Substitutions in a nanobody directed against a Taeniidae thioredoxin domain-containing protein

The target was a thioredoxin domain-containing protein from Taeniidae.

Target sequence: MSKYEGSVQELDPHRLGQIEKQSRYSKTTHVILFYAAWCGHCEDLMSTFNEAAKVLSAKYSDIAFGKIDASKYKQELVHHDIKGYPTLMTLVDGNYKKFSGKRTLENISDFVGNSMSK

Starting nanobody (the binder), numbered sequentially along the chain: QVQLQESGGGLVQAGGSLRLSCAASGRTSSIEAMGWFRQAPGKEREFVAAVRWSDGKTYNADSVKGRFTISRDNAKNTVSLQMNSLKPEDTAVYYCAALVYNAGTGLFYDYWGQGTQVTVSS

In silico complex, binder last:
């Protein structure tokens, strides 16, 4: 069980790169929110994302949550296929999956659970 | 779809003032926010200030609070950044940015200007 229940790590491109390299050799599923920090509309999703982190980290031991301001780091993230904000992805065994659908706690939880079960 | 044009950059002495402007053109009806970022050589791009279109709420980085004021004009497609009490640390390329909502995708998309140089001499 993580000592940081439900905590979401703020990432920069360097740390994201480390996570991507480690993902191929780790059982940890990373759930990553690509957001735009200066947009007020993203604040509503952030609340839901934080709650998802809390709930899912209590349920699973091999899961980590992060977020990165993709508008700030747009050039560094050109290869991540971020077409708009917010974009939610899981990273499992070096592979990204992108969330689609209504951004509710239930739908995000199902998406993450499905990404973990493959 | 949205084009941004900055103006007003230049050289100014420390303690001085400068006003940046940014005009949006193209498909501007779905602009949700406009603002300013800056990047000094060798540093990460950082947020400076923004204004939300729907209600006029402003956002300011702590480093510029009390010195910089963002406003939108009556055309609603233009924002200005009034920069007072300028310091050498404010030297950077200043980029205008806009967030535009696309109802078809449900996502917000950012658009960026080419940047304007602000240099503050001591």

Every effect on binding described here, like every structure, was predicted by computation rather than measured.

1. The first round made Phe108Ala in the binder's CDR3, where the ring had rested against target Cys39, His41 and Tyr85. The variant was predicted to bind far better and became the working design. Ala108 gave up that packing but kept a backbone hydrogen bond with target Tyr85, while binder Tyr59 gained contact with target Glu43. The ring had probably crowded a site where backbone pairing was sufficient.

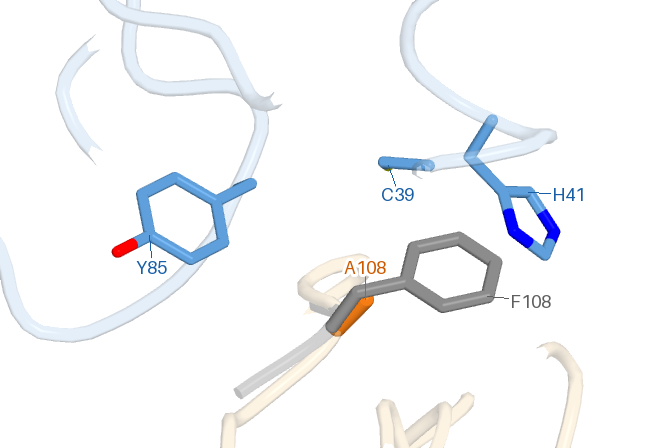
Phe108Ala beside target Cys39, His41 and Tyr85, with the old side chain gray, the new one orange and target residues blue. These views use one predicted model apiece and draw its polar contacts as dashes; the discussion ignores those that don't recur across predictions.

2. Tyr59Ala shortened the CDR2 residue that lay against target Glu43 and hydrogen-bonded to it. Predicted binding was worse, and the substitution was dropped. Ala59 made no lasting contact, and binder Phe47 parted from target Trp38, suggesting that the tyrosine had helped seat this side of the nanobody.

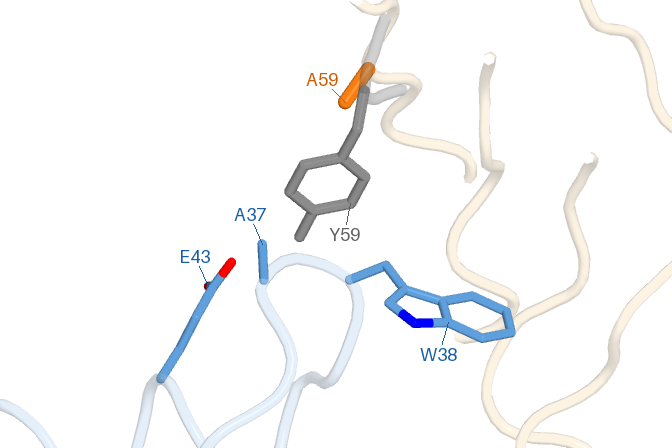
Tyr59Ala with target Ala37, Trp38 and Glu43.

3. Ala33Met + Tyr59Phe enlarged a CDR1 residue touching target Trp38 and removed the hydroxyl from the partner of target Glu43. The pair was predicted to bind worse. Met33 still met the tryptophan, but Phe59 had no stable contact, and the losses included binder Lys57's salt bridge to Glu43. Either the missing hydroxyl or the added bulk could have been responsible.

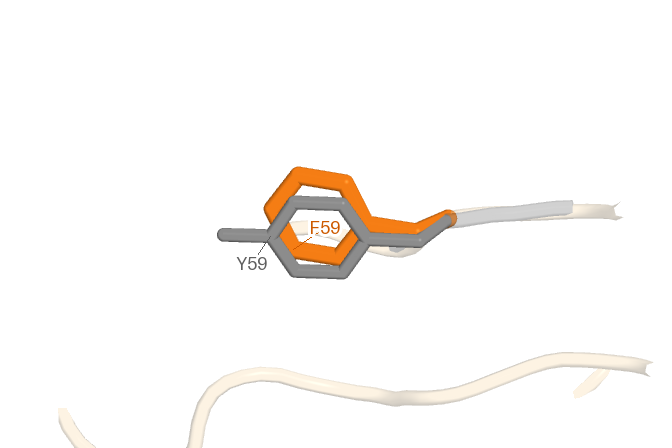
Tyr59Phe, with the old binder laid onto the new pose and no target residue near enough to draw.

4. Ala33Arg + Tyr101Leu + Ala108Phe changed residues that contacted target Trp38, His41 and the Tyr85 backbone, respectively. This combination was predicted to bind far worse, and it could not be placed reliably on the target. Restoring Phe108 plausibly undid the gain of round 1, although the other substitutions may have contributed.

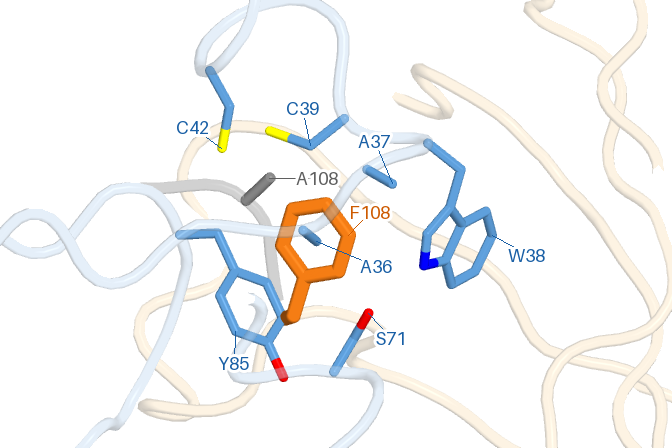
Ala108Phe, with the variant laid onto the earlier design's pose near target Trp38, Cys39, Cys42 and Tyr85.

5. In Ala33Met + Ala97Arg + Tyr101Asn, two alanines against target Trp38 were enlarged and the ring against target His41 was replaced. Modelled binding became far worse. Arg97 hydrogen-bonded to target Ser71 and Asn101 to His41, but binder Glu32 lost its bond to His41, and binder Lys57 and Tyr59 lost theirs to target Glu43. The new polar contacts apparently could not offset crowding at the tryptophan, loss of the ring, or both.

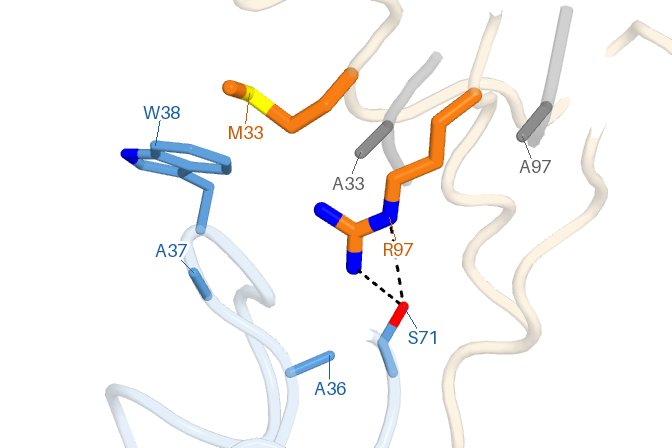
Ala97Arg and Ala33Met around target Ala36, Ala37, Trp38 and Ser71.

6. Tyr101His alone exchanged the CDR3 ring lying against target His41 for a smaller, more polar one. The variant was predicted to bind far worse. His101 kept the contact and added a hydrogen bond, yet binder Phe47 and Tyr59 lost their packing against target Trp38 and Glu43. The larger tyrosine ring may have supported the overall fit in a way that a hydrogen bond could not replace.

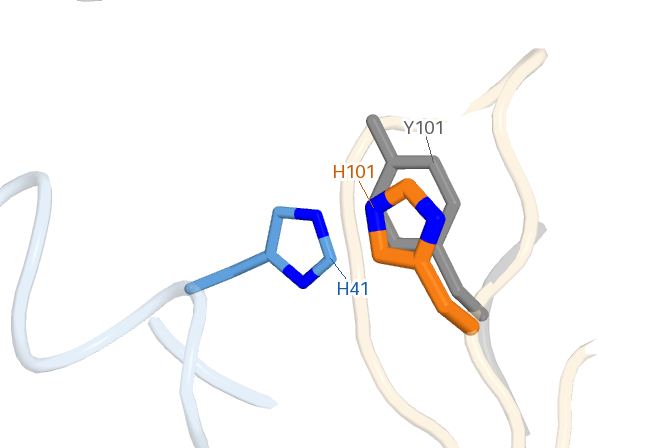
Tyr101His next to target His41.

7. Ala108Leu + Tyr109Arg altered the residue paired with the target Tyr85 backbone and its neighbour, which covered target Lys83 and Gly84. The prediction was for far worse binding. Leu108 reached target His41, Arg109 only grazed the tyrosine's former partners, and contacts with target Glu43 were lost. Renewed bulk at position 108 was a likely cause, consistent with round 1.

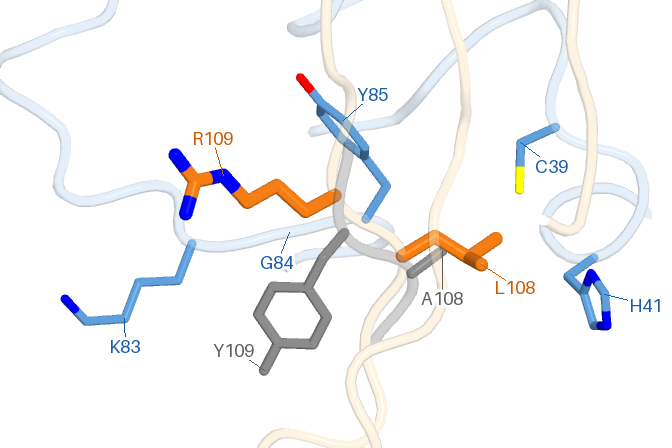
Ala108Leu and Tyr109Arg with target Cys39, His41, Lys83, Gly84 and Tyr85.

8. Leu107Gln + Ala108Gly + Tyr109Arg replaced the CDR3 stretch running along target Lys83, Gly84 and Tyr85. Predicted binding was about the same, so the working design stood. Gln107 added hydrogen bonds to target Thr87 and the Pro86 backbone, Gly108 preserved the backbone pairing, and Arg109 again made little contact. Arginine thus seemed tolerable at 109, which pointed to Leu108 in the previous round, though Gln107 might have masked a cost.

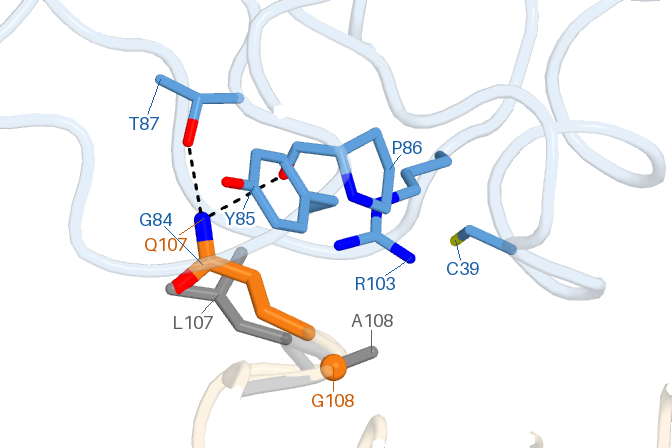
Leu107Gln and Ala108Gly near target Gly84, Tyr85, Pro86 and Thr87.

9. This round combined Glu32Asp + Gly106Asp + Asp110Glu. Glu32 had hydrogen-bonded to target Gly40 and His41, Gly106 to target Arg103, and Asp110 to target Tyr85, alongside a salt bridge with target Lys74. The variant was predicted to bind better and became the working design. The shorter Asp32 nestled against Gly40 and His41 and bonded to both backbones, Asp106 kept the Arg103 bond, and the longer Glu110 additionally reached target Ser71. Better-matched carboxylate reach may explain the gain, but no substitution was tested alone.

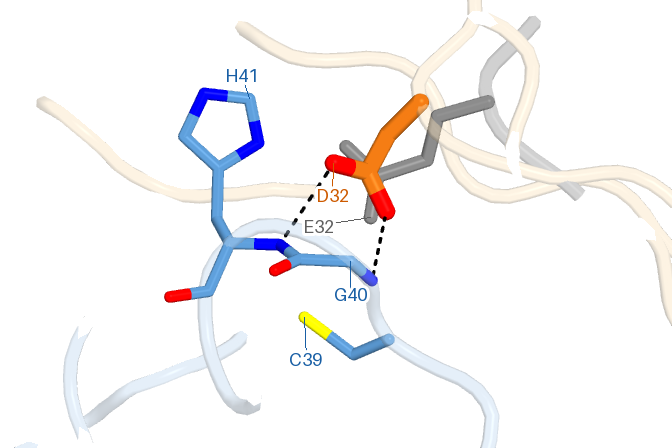
Glu32Asp beside target Cys39, Gly40 and His41.

10. Leu99Glu placed a charge at a CDR3 position enclosed by target Trp38, Cys39 and Tyr85. Binding was predicted to be far worse. Glu99 no longer touched Tyr85, and binder Asp32 lost its bonds to the backbone of target Gly40 and His41. Stripping water from a carboxylate in such nonpolar surroundings was probably costly.

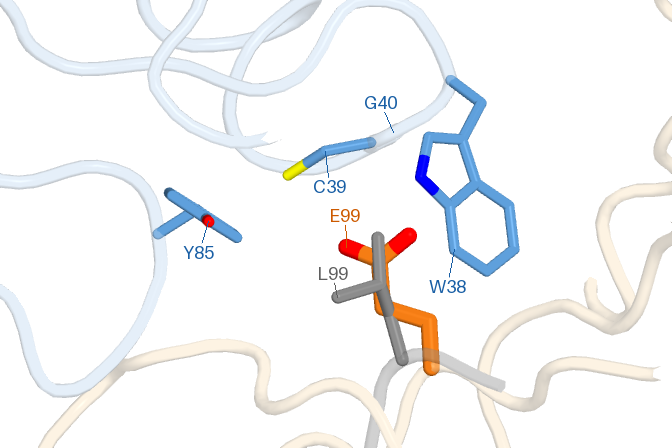
Leu99Glu among target Trp38, Cys39, Gly40 and Tyr85.

11. Ala33Leu + Asp106Glu lengthened one residue touching target Trp38 and another whose backbone bonded to target Arg103. The pair was predicted to bind far worse. Both contacts survived and Glu106 reached target Lys102, while binder Glu110 traded its hydrogen bond with target Tyr85 for one with Trp38. These modest shifts did not explain so large a loss, although every variant enlarging Ala33 had fared poorly.

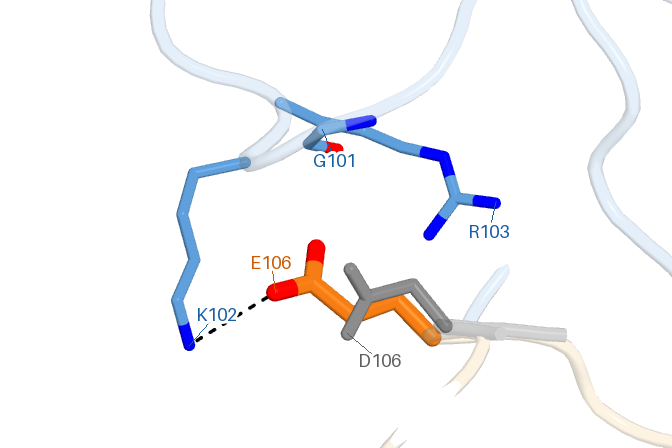
Asp106Glu with target Gly101, Lys102 and Arg103.

12. Tyr101His + Leu107Ile changed the ring on target His41 and the leucine over target Gly84 and Tyr85. Computed binding was far worse. His101 again hydrogen-bonded to His41, Ile107 lost touch with Tyr85, and binder Glu110 released target Ser71. Given round 6, the histidine could have accounted for the loss, leaving the effect of isoleucine uncertain.

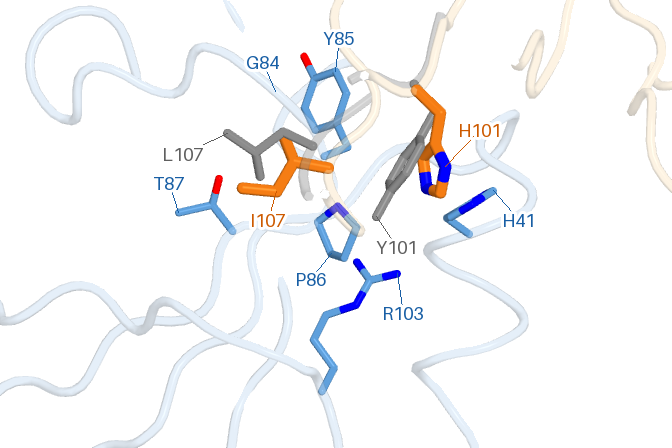
Leu107Ile and Tyr101His near target His41, Gly84, Tyr85 and Pro86.

13. Lys57Arg + Ala108Lys + Tyr109Asn involved a CDR2 lysine that by then had no persistent partner and the two residues along target Lys83 to Tyr85. The variant was predicted to bind far worse, and no dependable bound arrangement emerged. A long side chain at 108 was the likeliest cause, judging from phenylalanine and leucine there.

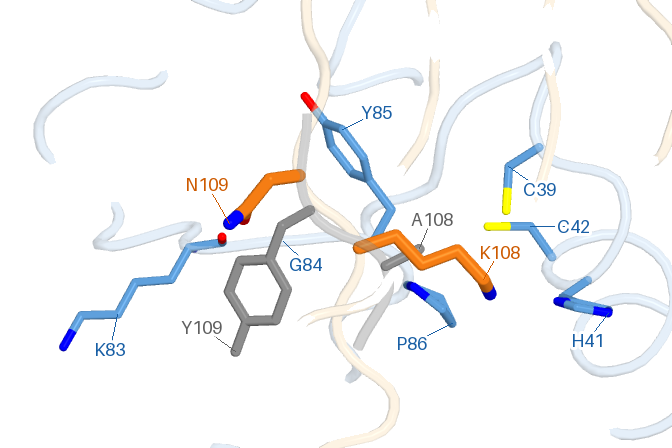
Ala108Lys and Tyr109Asn with target Cys39, His41, Lys83, Gly84 and Tyr85.

14. Arg52Leu + Tyr101Asp + Tyr109Trp replaced a CDR2 arginine that touched target Gly40 and paired with target Glu43, together with the tyrosines on target His41 and on Lys83 and Gly84. Far worse binding was predicted. The complex was too uncertain for contacts to be read, but removing both the Tyr101 ring and a salt bridge was a plausible explanation.

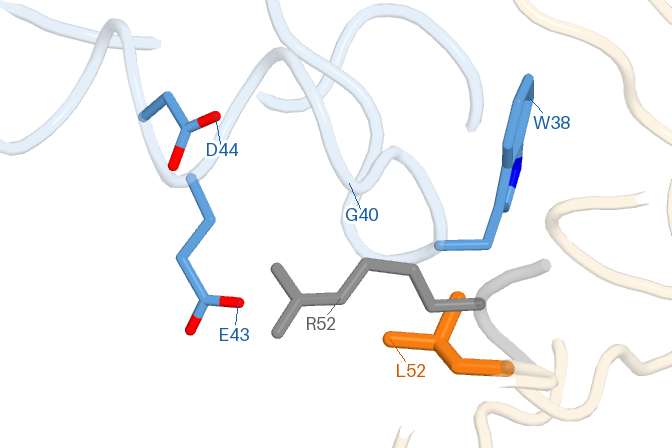
Arg52Leu near target Trp38, Gly40, Glu43 and Asp44.

15. Tyr109Gln, on its own, removed the ring covering target Lys83 and Gly84. The variant was predicted to bind about as well as the working design and was not carried forward. Gln109 scarcely met either residue, while binder Leu107 gained contact with Lys83. The ring therefore seemed to contribute little, or to be easily compensated for.

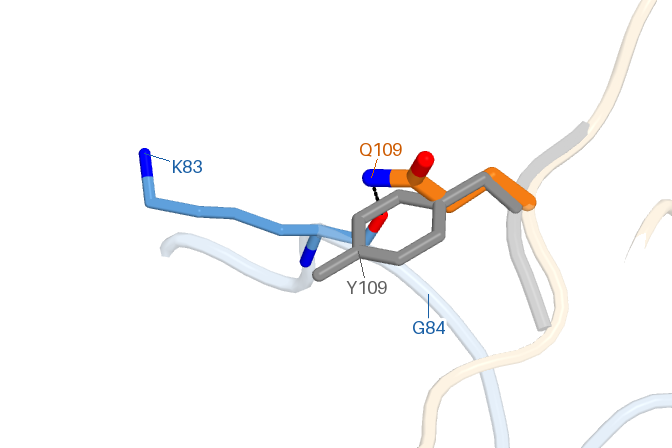
Tyr109Gln beside target Lys83 and Gly84.

16. Arg52His + Lys57Arg exchanged the arginine contacting target Gly40 and Glu43 and the unengaged lysine nearby. The pair was predicted to bind better and was kept. Arg57 took over the salt bridge, while His52 lay against Gly40 and Glu43 and hydrogen-bonded to the target Trp38 backbone. Binder Asp106 gained bonds to target His41 as binder Asp32 lost some contact with it. The two substitutions may have cooperated, with one fitting close to the target and the other supplying the charge.

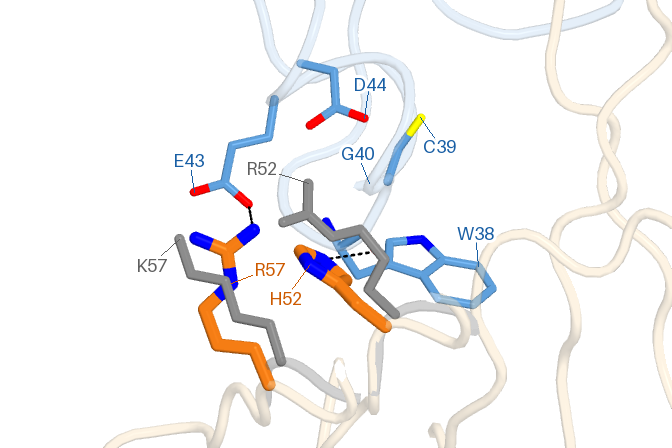
Arg52His and Lys57Arg with target Trp38, Cys39, Gly40, Glu43 and Asp44.

The best design overall carried Glu32Asp + Arg52His + Lys57Arg + Gly106Asp + Phe108Ala + Asp110Glu. It was predicted to bind far better than the starting nanobody, with a confidently modelled interface.

Final sequence: QVQLQESGGGLVQAGGSLRLSCAASGRTSSIDAMGWFRQAPGKEREFVAAVHWSDGRTYNADSVKGRFTISRDNAKNTVSLQMNSLKPEDTAVYYCAALVYNAGTDLAYEYWGQGTQVTVSS

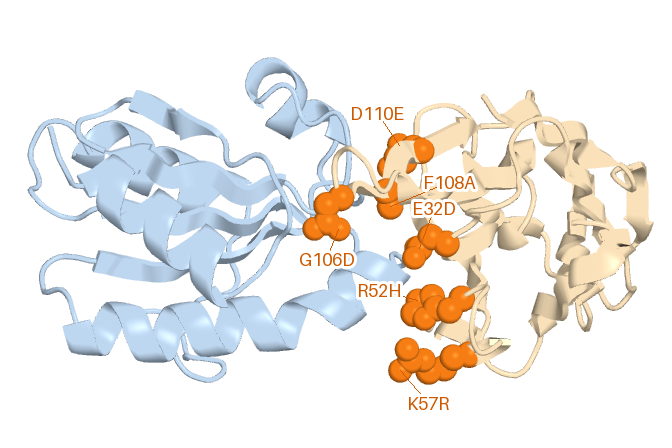
The whole final complex, with the target pale blue, the binder pale orange and side chains that differ from the start as orange spheres.

Taken together, the predictions favored a binder that surrounded target Trp38 with nonpolar side chains: Phe37, Phe47, Leu99 and small alanines at 33, 50 and 97. They also favored a small residue at binder position 108, pairing through its backbone with target Tyr85, and a tyrosine at 101 against target His41. Leu107 lay along target Gly84 to Pro86, whereas position 109 tolerated a polar replacement.

Around this core, the preferred design used Asp32 at the backbone of target Gly40 and His41, Asp106 at target Arg103, Glu110 at target Lys74, and His52 with Arg57 at target Glu43, although these were only tested in groups. The predictions argued against bulk at 108, an acid at 99, replacement of Tyr101 and, at least while it engaged Glu43, removal of Tyr59. Larger residues at 33 and 97 were also disfavored, on the weaker evidence of combined substitutions. Added hydrogen bonds did not by themselves improve predicted binding, which appeared to depend more on side chains of the size and polarity that each site could accommodate.